Researcher: How does a nanobody cover the greasy patches of a largely helical surface without leaving nearby polar groups unpaired? The target is a DUF3572 domain-containing protein from Rhodobacterales.

Target sequence: MMNEATAQTIALNVLTWLAGDDDLFAIFMGSSGMSAQELAQRAGEAEVLAAVLDFVTMDDAWVLRWAEETGGAPTAPMEARMALPGGAQVNWT

Starting nanobody: QVQLVESGGGLVQPGRSLRLSCAASGYNISHHTVAWYRQAPGKQRELVASIAKFDITLYADSVKGRFTISRDNGKNTVYLQMNSLKPEDTAVYYCNVVNIKYWGQGTQVTVSS

Modelled complex:
């Protein structure tokens, strides 16, 4: 079944990509209130990974760019978000 | 013109260590995110570790505490120090400059008792 471990792996890939974009990463750090060092230490926490996915899925263009640059499936970030804590609170219909 | 060359793989017994290198030429990687991925036969490629600006390092849970990623900007090289190797670490290891999609050819790591 779709599991949290797979979702965490996708979220780590997104965070890795995000950390390589100076402008976008700064926006994420500002909105989350986390420093770069905090992110590095806490990146394994489901709450942090969920925040990363919430951020990137706010803009389809960011998701598509991530997919193009990393080779991931464009649907993966949203699917991973649904598998992490708080995912059921997002109502698309 | 841009090349990434992985090296340092080999056959080792469980519990031993290896250090992988990702040397770049034709492009300066000092301010980019570089990641190590691995792919075992029949499995999907998975992220192992990454190093980005501000020396942010990320690790997959399966390697945290055993592997260390580092960068030597003077040599345009990223390293993966792999300690306490286990048979499940057996894979081809690839380095990648994430935002530019430059991939190396890979280096084989085999951990066998």
């Amino acid at each position: 079944m779709m599991n949290e471990a797979t979702a965490q792996t996708i979220a780590l890939n997104v965070l890795t990509w995000l950390a390589g974009d100076d402008d976008l990463f700064a926006i994420f750090m500002g909105s989350s209130g986390m420093s770069a060092q905090e992110l590095a230490q806490r990146a394994g926490e489901a709450e942090v990974l969920a925040a990363v996915l919430d951020f990137v899925t706010m803009d389809d263009a960011w998701v598509l760019r991530w997919a193009e640059e990393t080779g991931g499936a464009p649907t993966a970030p949203m699917e991973a978000r649904m598998a992490l804590p708080g995912g059921a609170q997002v109502n698309w219909t | 013109q841009v090349q990434l060359v992985e090296s340092g793989g080999g056959l080792v017994q469980p519990g031993r260590s290896l250090r992988l290198s990702c040397a770049a030429s034709g492009y300066n990687i000092s301010h980019h995110t570089v990641a190590w991925y691995r792919q075992a036969p029949g499995k999907q490629r998975e992220l192992v570790a990454s190093i980005a600006k501000f020396d942010i390092t990320l690790y997959a849970d399966s390697v945290k505490g055993r592997f260390t990623i580092s960068r030597d900007n003077g040599k345009n090289t990223v390293y993966l120090q792999m300690n306490s190797l286990k048979p499940e670490d057996t894979a081809v290891y690839y380095c990648n400059v994430v935002n530019i999609k430059y991939w190396g050819q890979g280096t084989q790591v085999t951990v066998s008792s």

Modeller: The structures and binding changes here are all computed predictions, not laboratory measurements. Each variant is compared with the template, the best design so far. Numbering runs sequentially along each chain, without an antibody scheme, and every substitution is in the nanobody.

Researcher: What about leucine in place of Thr33 in CDR1, with proline in place of Ile56 in CDR2?

Modeller: The pair is predicted to weaken binding. Thr33 rests on target Thr16 and hydrogen-bonds to the Gly20 backbone, while Ile56 meets target Phe25, Ala36 and Ala40. The variant cannot be placed reliably, so its contacts are unknown.

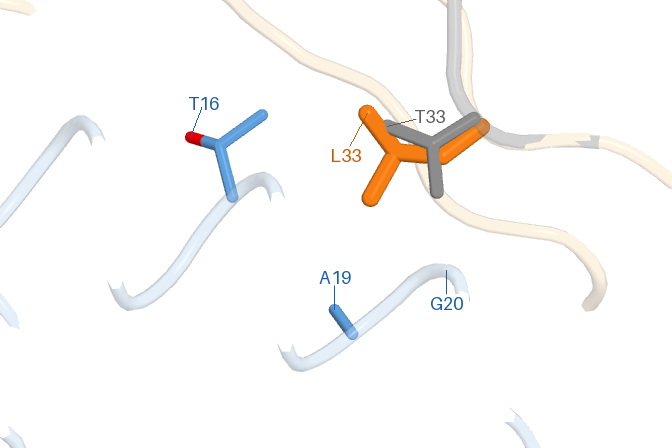
Leucine (orange) in place of Thr33 (gray), overlaid on the earlier pose, with target Thr16, Ala19 and Gly20 in blue. Throughout, dashed lines are the polar contacts of just the one model drawn; the description keeps to bonds found in a majority of the models.

Researcher: And leucine in place of Thr33 alone?

Modeller: That too is predicted to weaken binding, again with an uncertain pose. Leucine is larger and lacks a hydroxyl, so it may suit the nearby target backbone poorly.

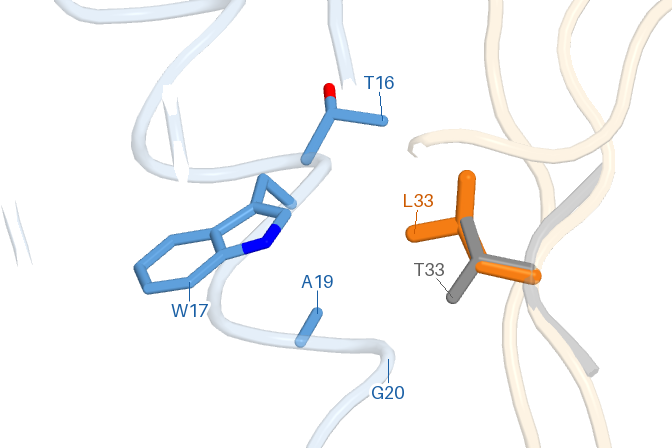
Leucine in place of Thr33, overlaid on the earlier pose beside target Thr16, Trp17 and Gly20.

Researcher: Phenylalanine in place of Leu58 in CDR2, and lysine in place of Asn99 in CDR3?

Modeller: Together they are predicted to strengthen binding greatly, and this becomes the template. Leu58 touches target Leu15 and Thr16, whereas the ring reaches Leu15, Ala19, Leu39, Ala40 and Ala43. Asn99 contacts target Gly20 and hydrogen-bonds to Glu69; lysine only grazes them here. Filling the hydrophobic patch plausibly helps, though neither substitution is isolated.

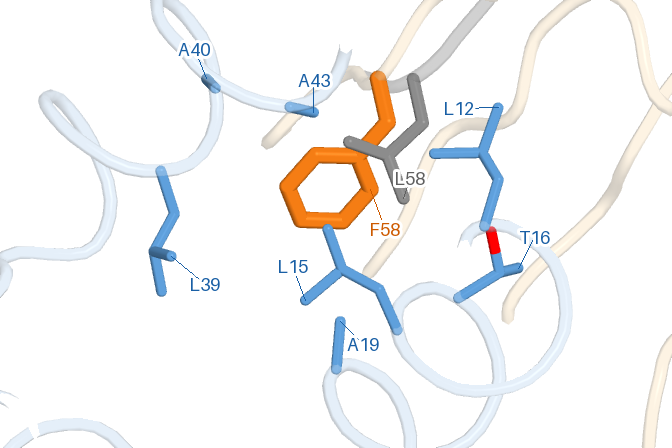
Phenylalanine in place of Leu58, among target Leu15, Ala19, Leu39, Ala40 and Ala43.

Researcher: Leucine in place of Ile56, with asparagine in place of Lys101 in CDR3?

Modeller: Predicted binding strengthens, and both carry forward. In the template, Ile56 meets only target Ala36; leucine, branching farther from the backbone, also reaches Phe25. Lys101 hydrogen-bonds to the target's Glu68 backbone and lies against Glu69 and Thr70, while asparagine just brushes Thr70 and Gly71. The added hydrophobic contact may outweigh those losses.

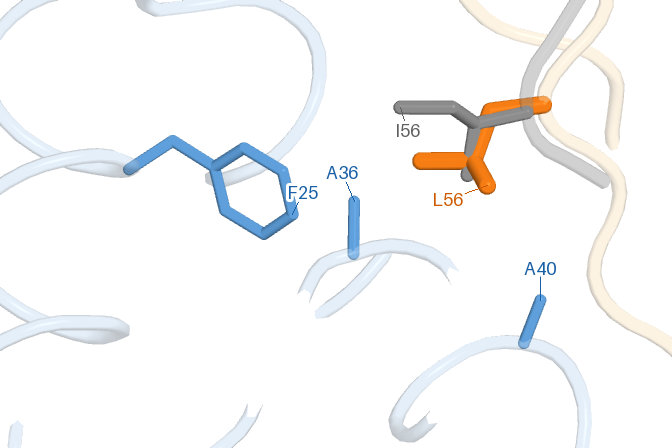
Leucine in place of Ile56, near target Phe25, Ala36 and Ala40.

Researcher: What does alanine in place of Val98 do in CDR3?

Modeller: It is predicted to weaken binding. Valine lightly touches target Thr16 and Thr70, and alanine skims Glu69. Such faint contacts do not explain the loss.

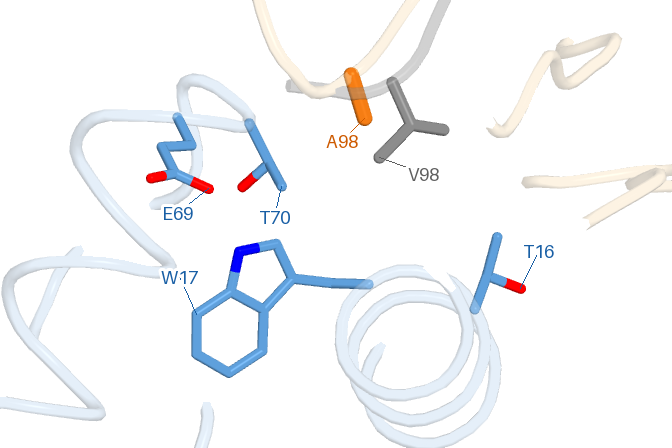
Alanine in place of Val98, near target Thr16, Glu69 and Thr70.

Researcher: Arginine in place of Lys53 and leucine in place of Thr57, both in CDR2?

Modeller: Modelled binding weakens sharply. Lys53 forms a salt bridge with target Asp22, and Thr57 grazes Ala40. Without a dependable pose for the variant, the cause is unclear.

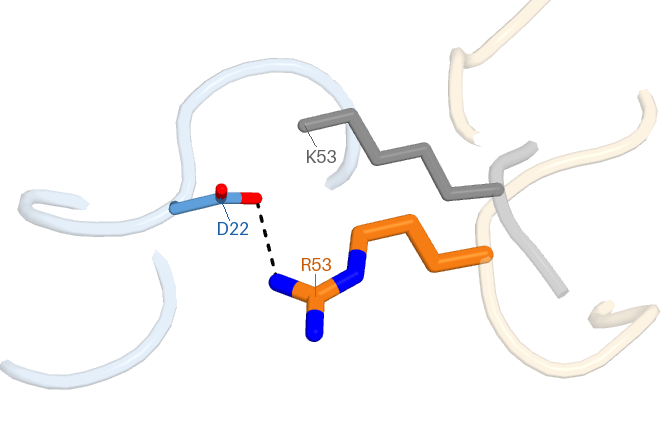
Arginine in place of Lys53, beside target Asp22.

Researcher: Tryptophan in place of Tyr59 in CDR2, with tyrosine in place of Lys99?

Modeller: This is predicted to weaken binding. Either ring at 59 only skims the target around Leu12 and Gly44. In the current template, Lys99 forms a salt bridge with target Glu69. Tyrosine instead hydrogen-bonds to the target backbone at Trp17 and Asp21 and lies against Trp17, Gly20 and Glu69. Those contacts may not repay the lost charge pairing, though tryptophan could also be responsible.

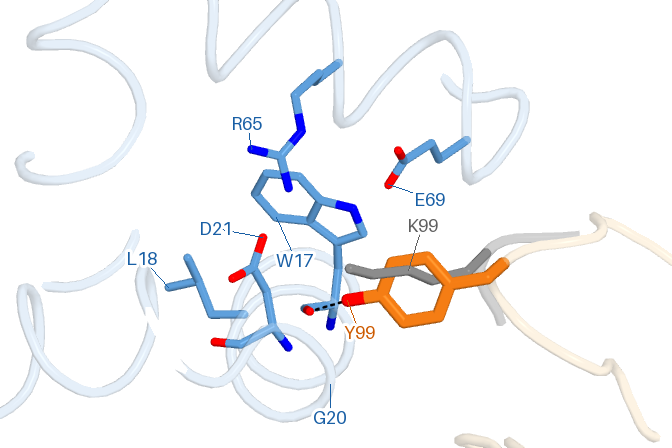
Tyrosine in place of Lys99, near target Trp17, Gly20, Asp21 and Glu69.

Researcher: Suppose tyrosine in place of Lys99 comes with phenylalanine in place of Ala52, in CDR2?

Modeller: Binding is predicted to weaken greatly. Ala52 sits against target Ala19, where a ring may not fit, and tyrosine cannot keep the salt bridge to Glu69. No trustworthy pose emerges to support either explanation.

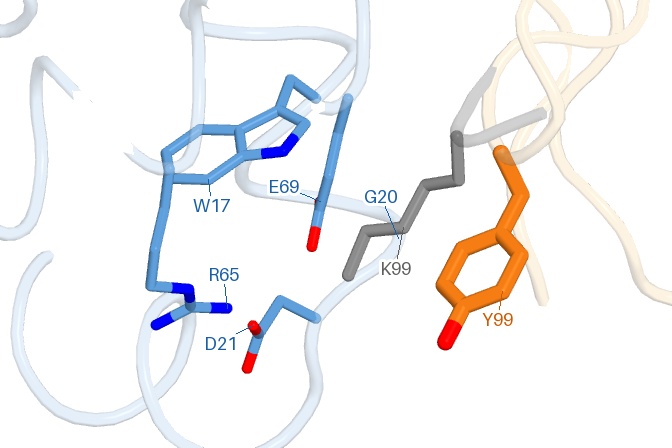
Tyrosine in place of Lys99, overlaid on the earlier pose near target Trp17, Asp21 and Glu69.

Researcher: Leucine in place of Phe58, and isoleucine in place of Val98?

Modeller: The prediction is much weaker binding. Leucine touches target Leu15, Thr16 and Ala40 but loses Ala19, Leu39 and Ala43. Hydrogen bonds from nanobody Gln44 to target Thr6 and from nanobody Lys64 to the target's Gln41 backbone also disappear. Isoleucine makes fuller contact than valine, against target Trp17 and Thr70, apparently without compensating.

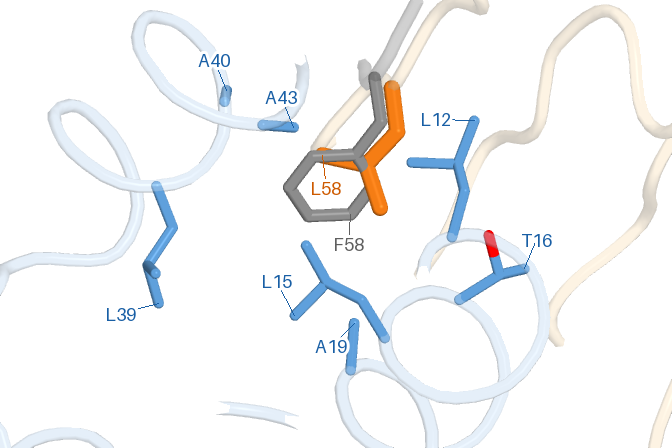
Leucine in place of Phe58, among target Leu15, Ala19, Leu39 and Ala43.

Researcher: How about arginine in place of Ser50, in CDR2?

Modeller: It is predicted to weaken binding severely. Serine sits against target Thr16 and hydrogen-bonds to it. Arginine keeps those contacts and adds hydrogen bonds to target Asn13, but the nanobody docks differently. The long side chain probably cannot fit the original arrangement.

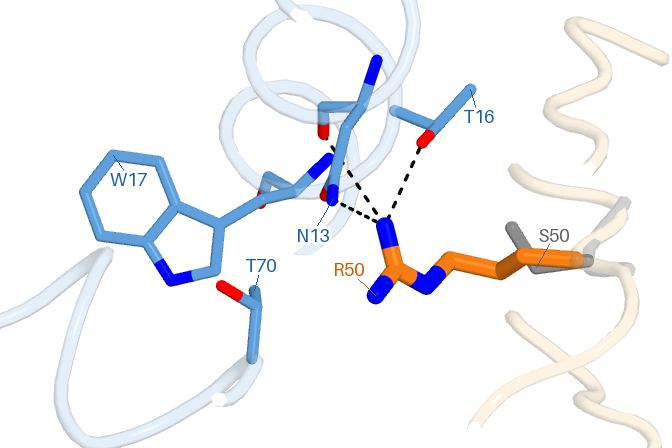
Arginine in place of Ser50, with the old binder overlaid on the new pose, near target Asn13 and Thr16.

Researcher: Leucine in place of Phe58, now with leucine in place of Ile100 in CDR3?

Modeller: Predicted binding is far weaker. Leu58 reaches only target Leu15 and Thr16, and nanobody Gln44 again loses its hydrogen bond. Position 100 gives up a faint touch on target Glu69. The recurring loss suggests that the ring matters.

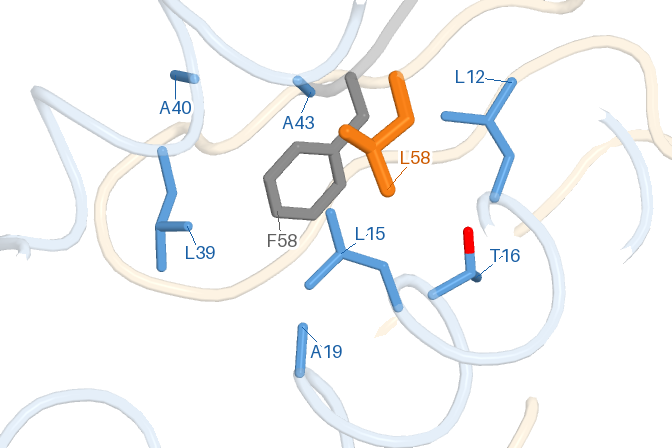
Leucine in place of Phe58, near target Leu15, Thr16, Leu39 and Ala40.

Researcher: And threonine in place of Ile100 by itself?

Modeller: That is predicted to weaken binding. Both side chains merely brush target Glu69, and nanobody Val98 gains contact with target Thr16, so the contacts offer no clear reason.

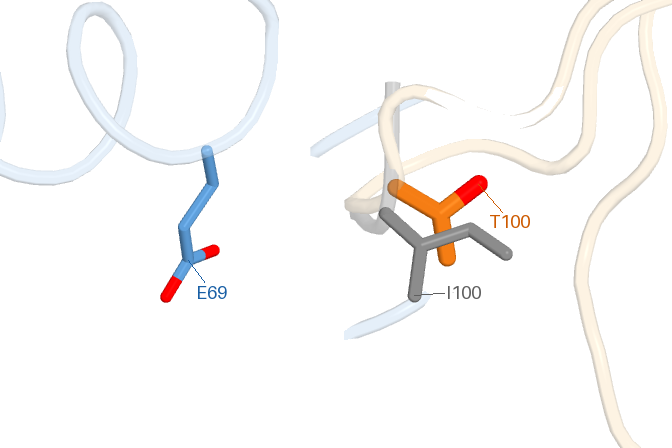
Threonine in place of Ile100, beside target Glu69.

Researcher: Tyrosine in place of Thr57, with threonine in place of Asn101?

Modeller: A large weakening of binding is predicted. Position 57 still hardly reaches target Ala40, while threonine at 101 settles against target Thr70, which asparagine only grazes. These small shifts leave the loss unexplained.

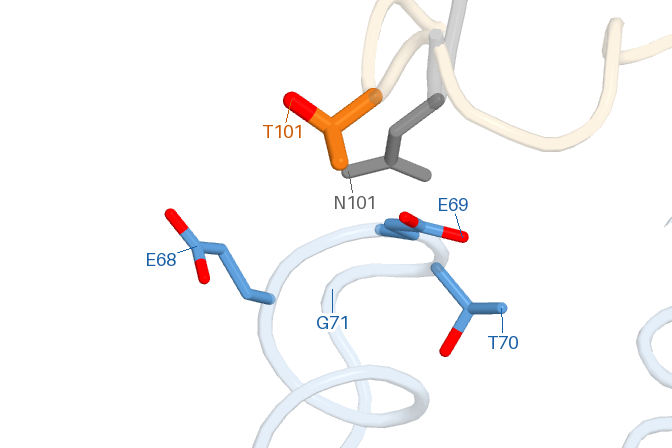
Threonine in place of Asn101, near target Glu69, Thr70 and Gly71.

Researcher: Isoleucine in place of Phe58, and valine in place of Ile100?

Modeller: They are predicted to weaken binding greatly. Isoleucine meets target Leu12 and Leu15, leaving the rest of the ring's patch, and valine has no stable target contact. Nanobody Leu47 also parts from target Asn13. Hydrophobic character without the ring's reach seems insufficient at 58, although valine may share the blame.

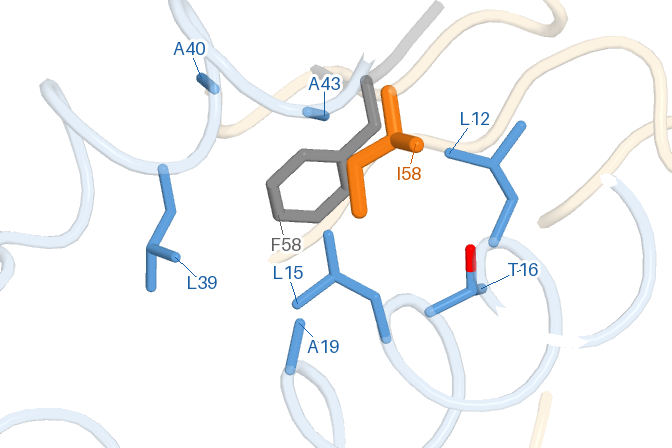
Isoleucine in place of Phe58, among target Leu12, Leu15, Leu39 and Ala43.

Researcher: What about asparagine in place of Thr33?

Modeller: This is predicted to strengthen binding greatly, and it becomes the template. Threonine by this stage only rests against target Thr16; asparagine keeps that contact and hydrogen-bonds to the Thr16 backbone. Since similarly sized leucine fares poorly in the starting design, the polar amide is the likely advantage.

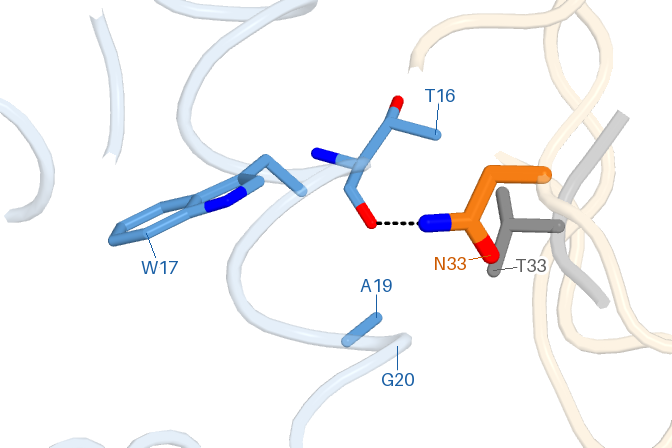
Asparagine in place of Thr33, near target Thr16, Trp17 and Gly20.

Researcher: Arginine in place of Lys53, on its own?

Modeller: Predicted binding is essentially unchanged, so lysine stays. Arginine keeps the salt bridge with target Asp22 but loses contact with Gly20, suggesting that either positive side chain serves. That casts suspicion on leucine at 57 in the earlier pair, though the template differs.

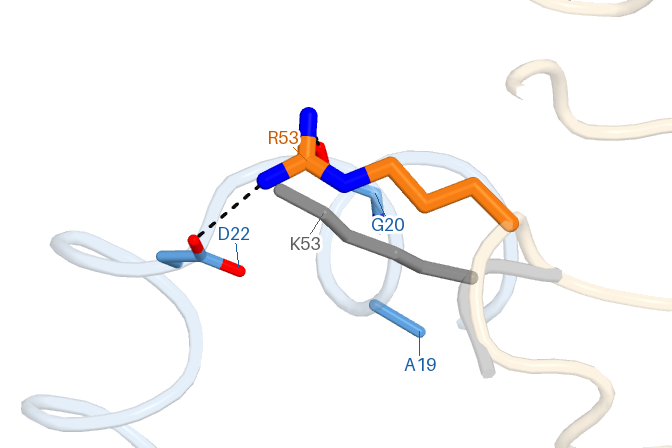
Arginine in place of Lys53, near target Ala19, Gly20 and Asp22.

Researcher: Asparagine in place of Phe54, in CDR2?

Modeller: It is predicted to strengthen binding and is kept. Phenylalanine has no lasting target contact, whereas asparagine touches target Ala19 and hydrogen-bonds to its backbone. That seems a favorable exchange, even though nanobody Asn33 loses its hydrogen bond to target Thr16.

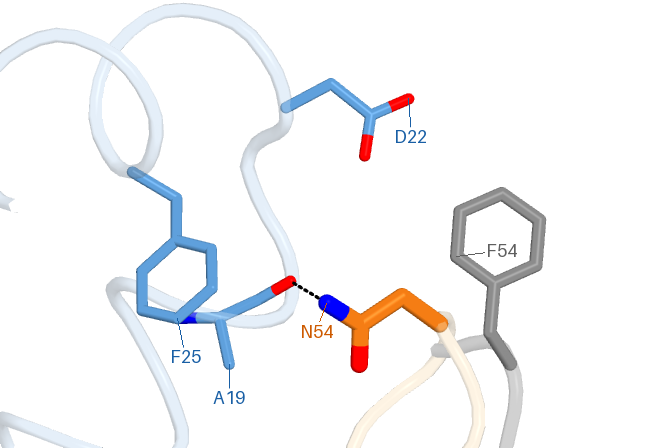
Asparagine in place of Phe54, near target Ala19, Asp22 and Phe25.

Researcher: Phenylalanine in place of Leu56, with isoleucine in place of Thr57?

Modeller: Modelled binding weakens. The ring keeps target Phe25 and Ala36 and adds Ala19, while position 57 still only skims Ala40. Nanobody Asn54 no longer rests against target Ala19, so the ring may compete with it for space, but the two substitutions cannot be separated.

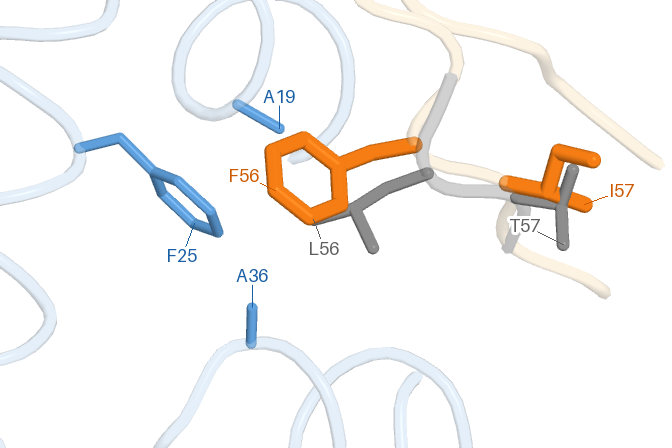
Phenylalanine in place of Leu56 and isoleucine in place of Thr57, near target Ala19, Phe25 and Ala36.

Researcher: Which design is best overall?

Modeller: The one carrying Asn33, Asn54, Leu56, Phe58, Lys99 and Asn101. It has a confidently modelled interface and is predicted to bind far more strongly than the start.

Final nanobody: QVQLVESGGGLVQPGRSLRLSCAASGYNISHHNVAWYRQAPGKQRELVASIAKNDLTFYADSVKGRFTISRDNGKNTVYLQMNSLKPEDTAVYYCNVVKINYWGQGTQVTVSS

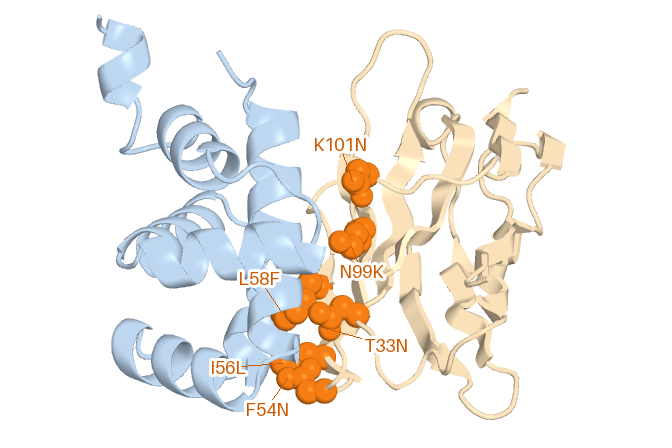
The whole final complex, with the target pale blue, the binder pale orange and side chains that differ from the start as orange spheres.

Researcher: So what does this target want from a binder?

Modeller: The predictions favor a hydrophobic centre in CDR2: an aromatic ring at 58 spanning target Leu15, Ala19, Leu39, Ala40 and Ala43, and leucine at 56 against target Phe25 and Ala36. Around it they favor compact polar side chains, with Asn33 and Ser50 at target Thr16, and Asn54 at the target's Ala19 backbone. The nanobody framework contributes too, with Tyr37, Gln44 and Leu47 lining the target helix from Thr6 to Asn13.

Lysine or arginine suits 53, although the final model pairs Lys53 with the target's Gly20 backbone and Lys99 with target Thr70, so their salt bridges look changeable. In CDR3, the predictions favor keeping Val98 and Ile100 despite their modest contacts. They argue against leucine at 33, arginine at 50 and, from paired substitutions only, aliphatic replacements for Phe58, tyrosine at 99 and extra bulk at 52 or 57.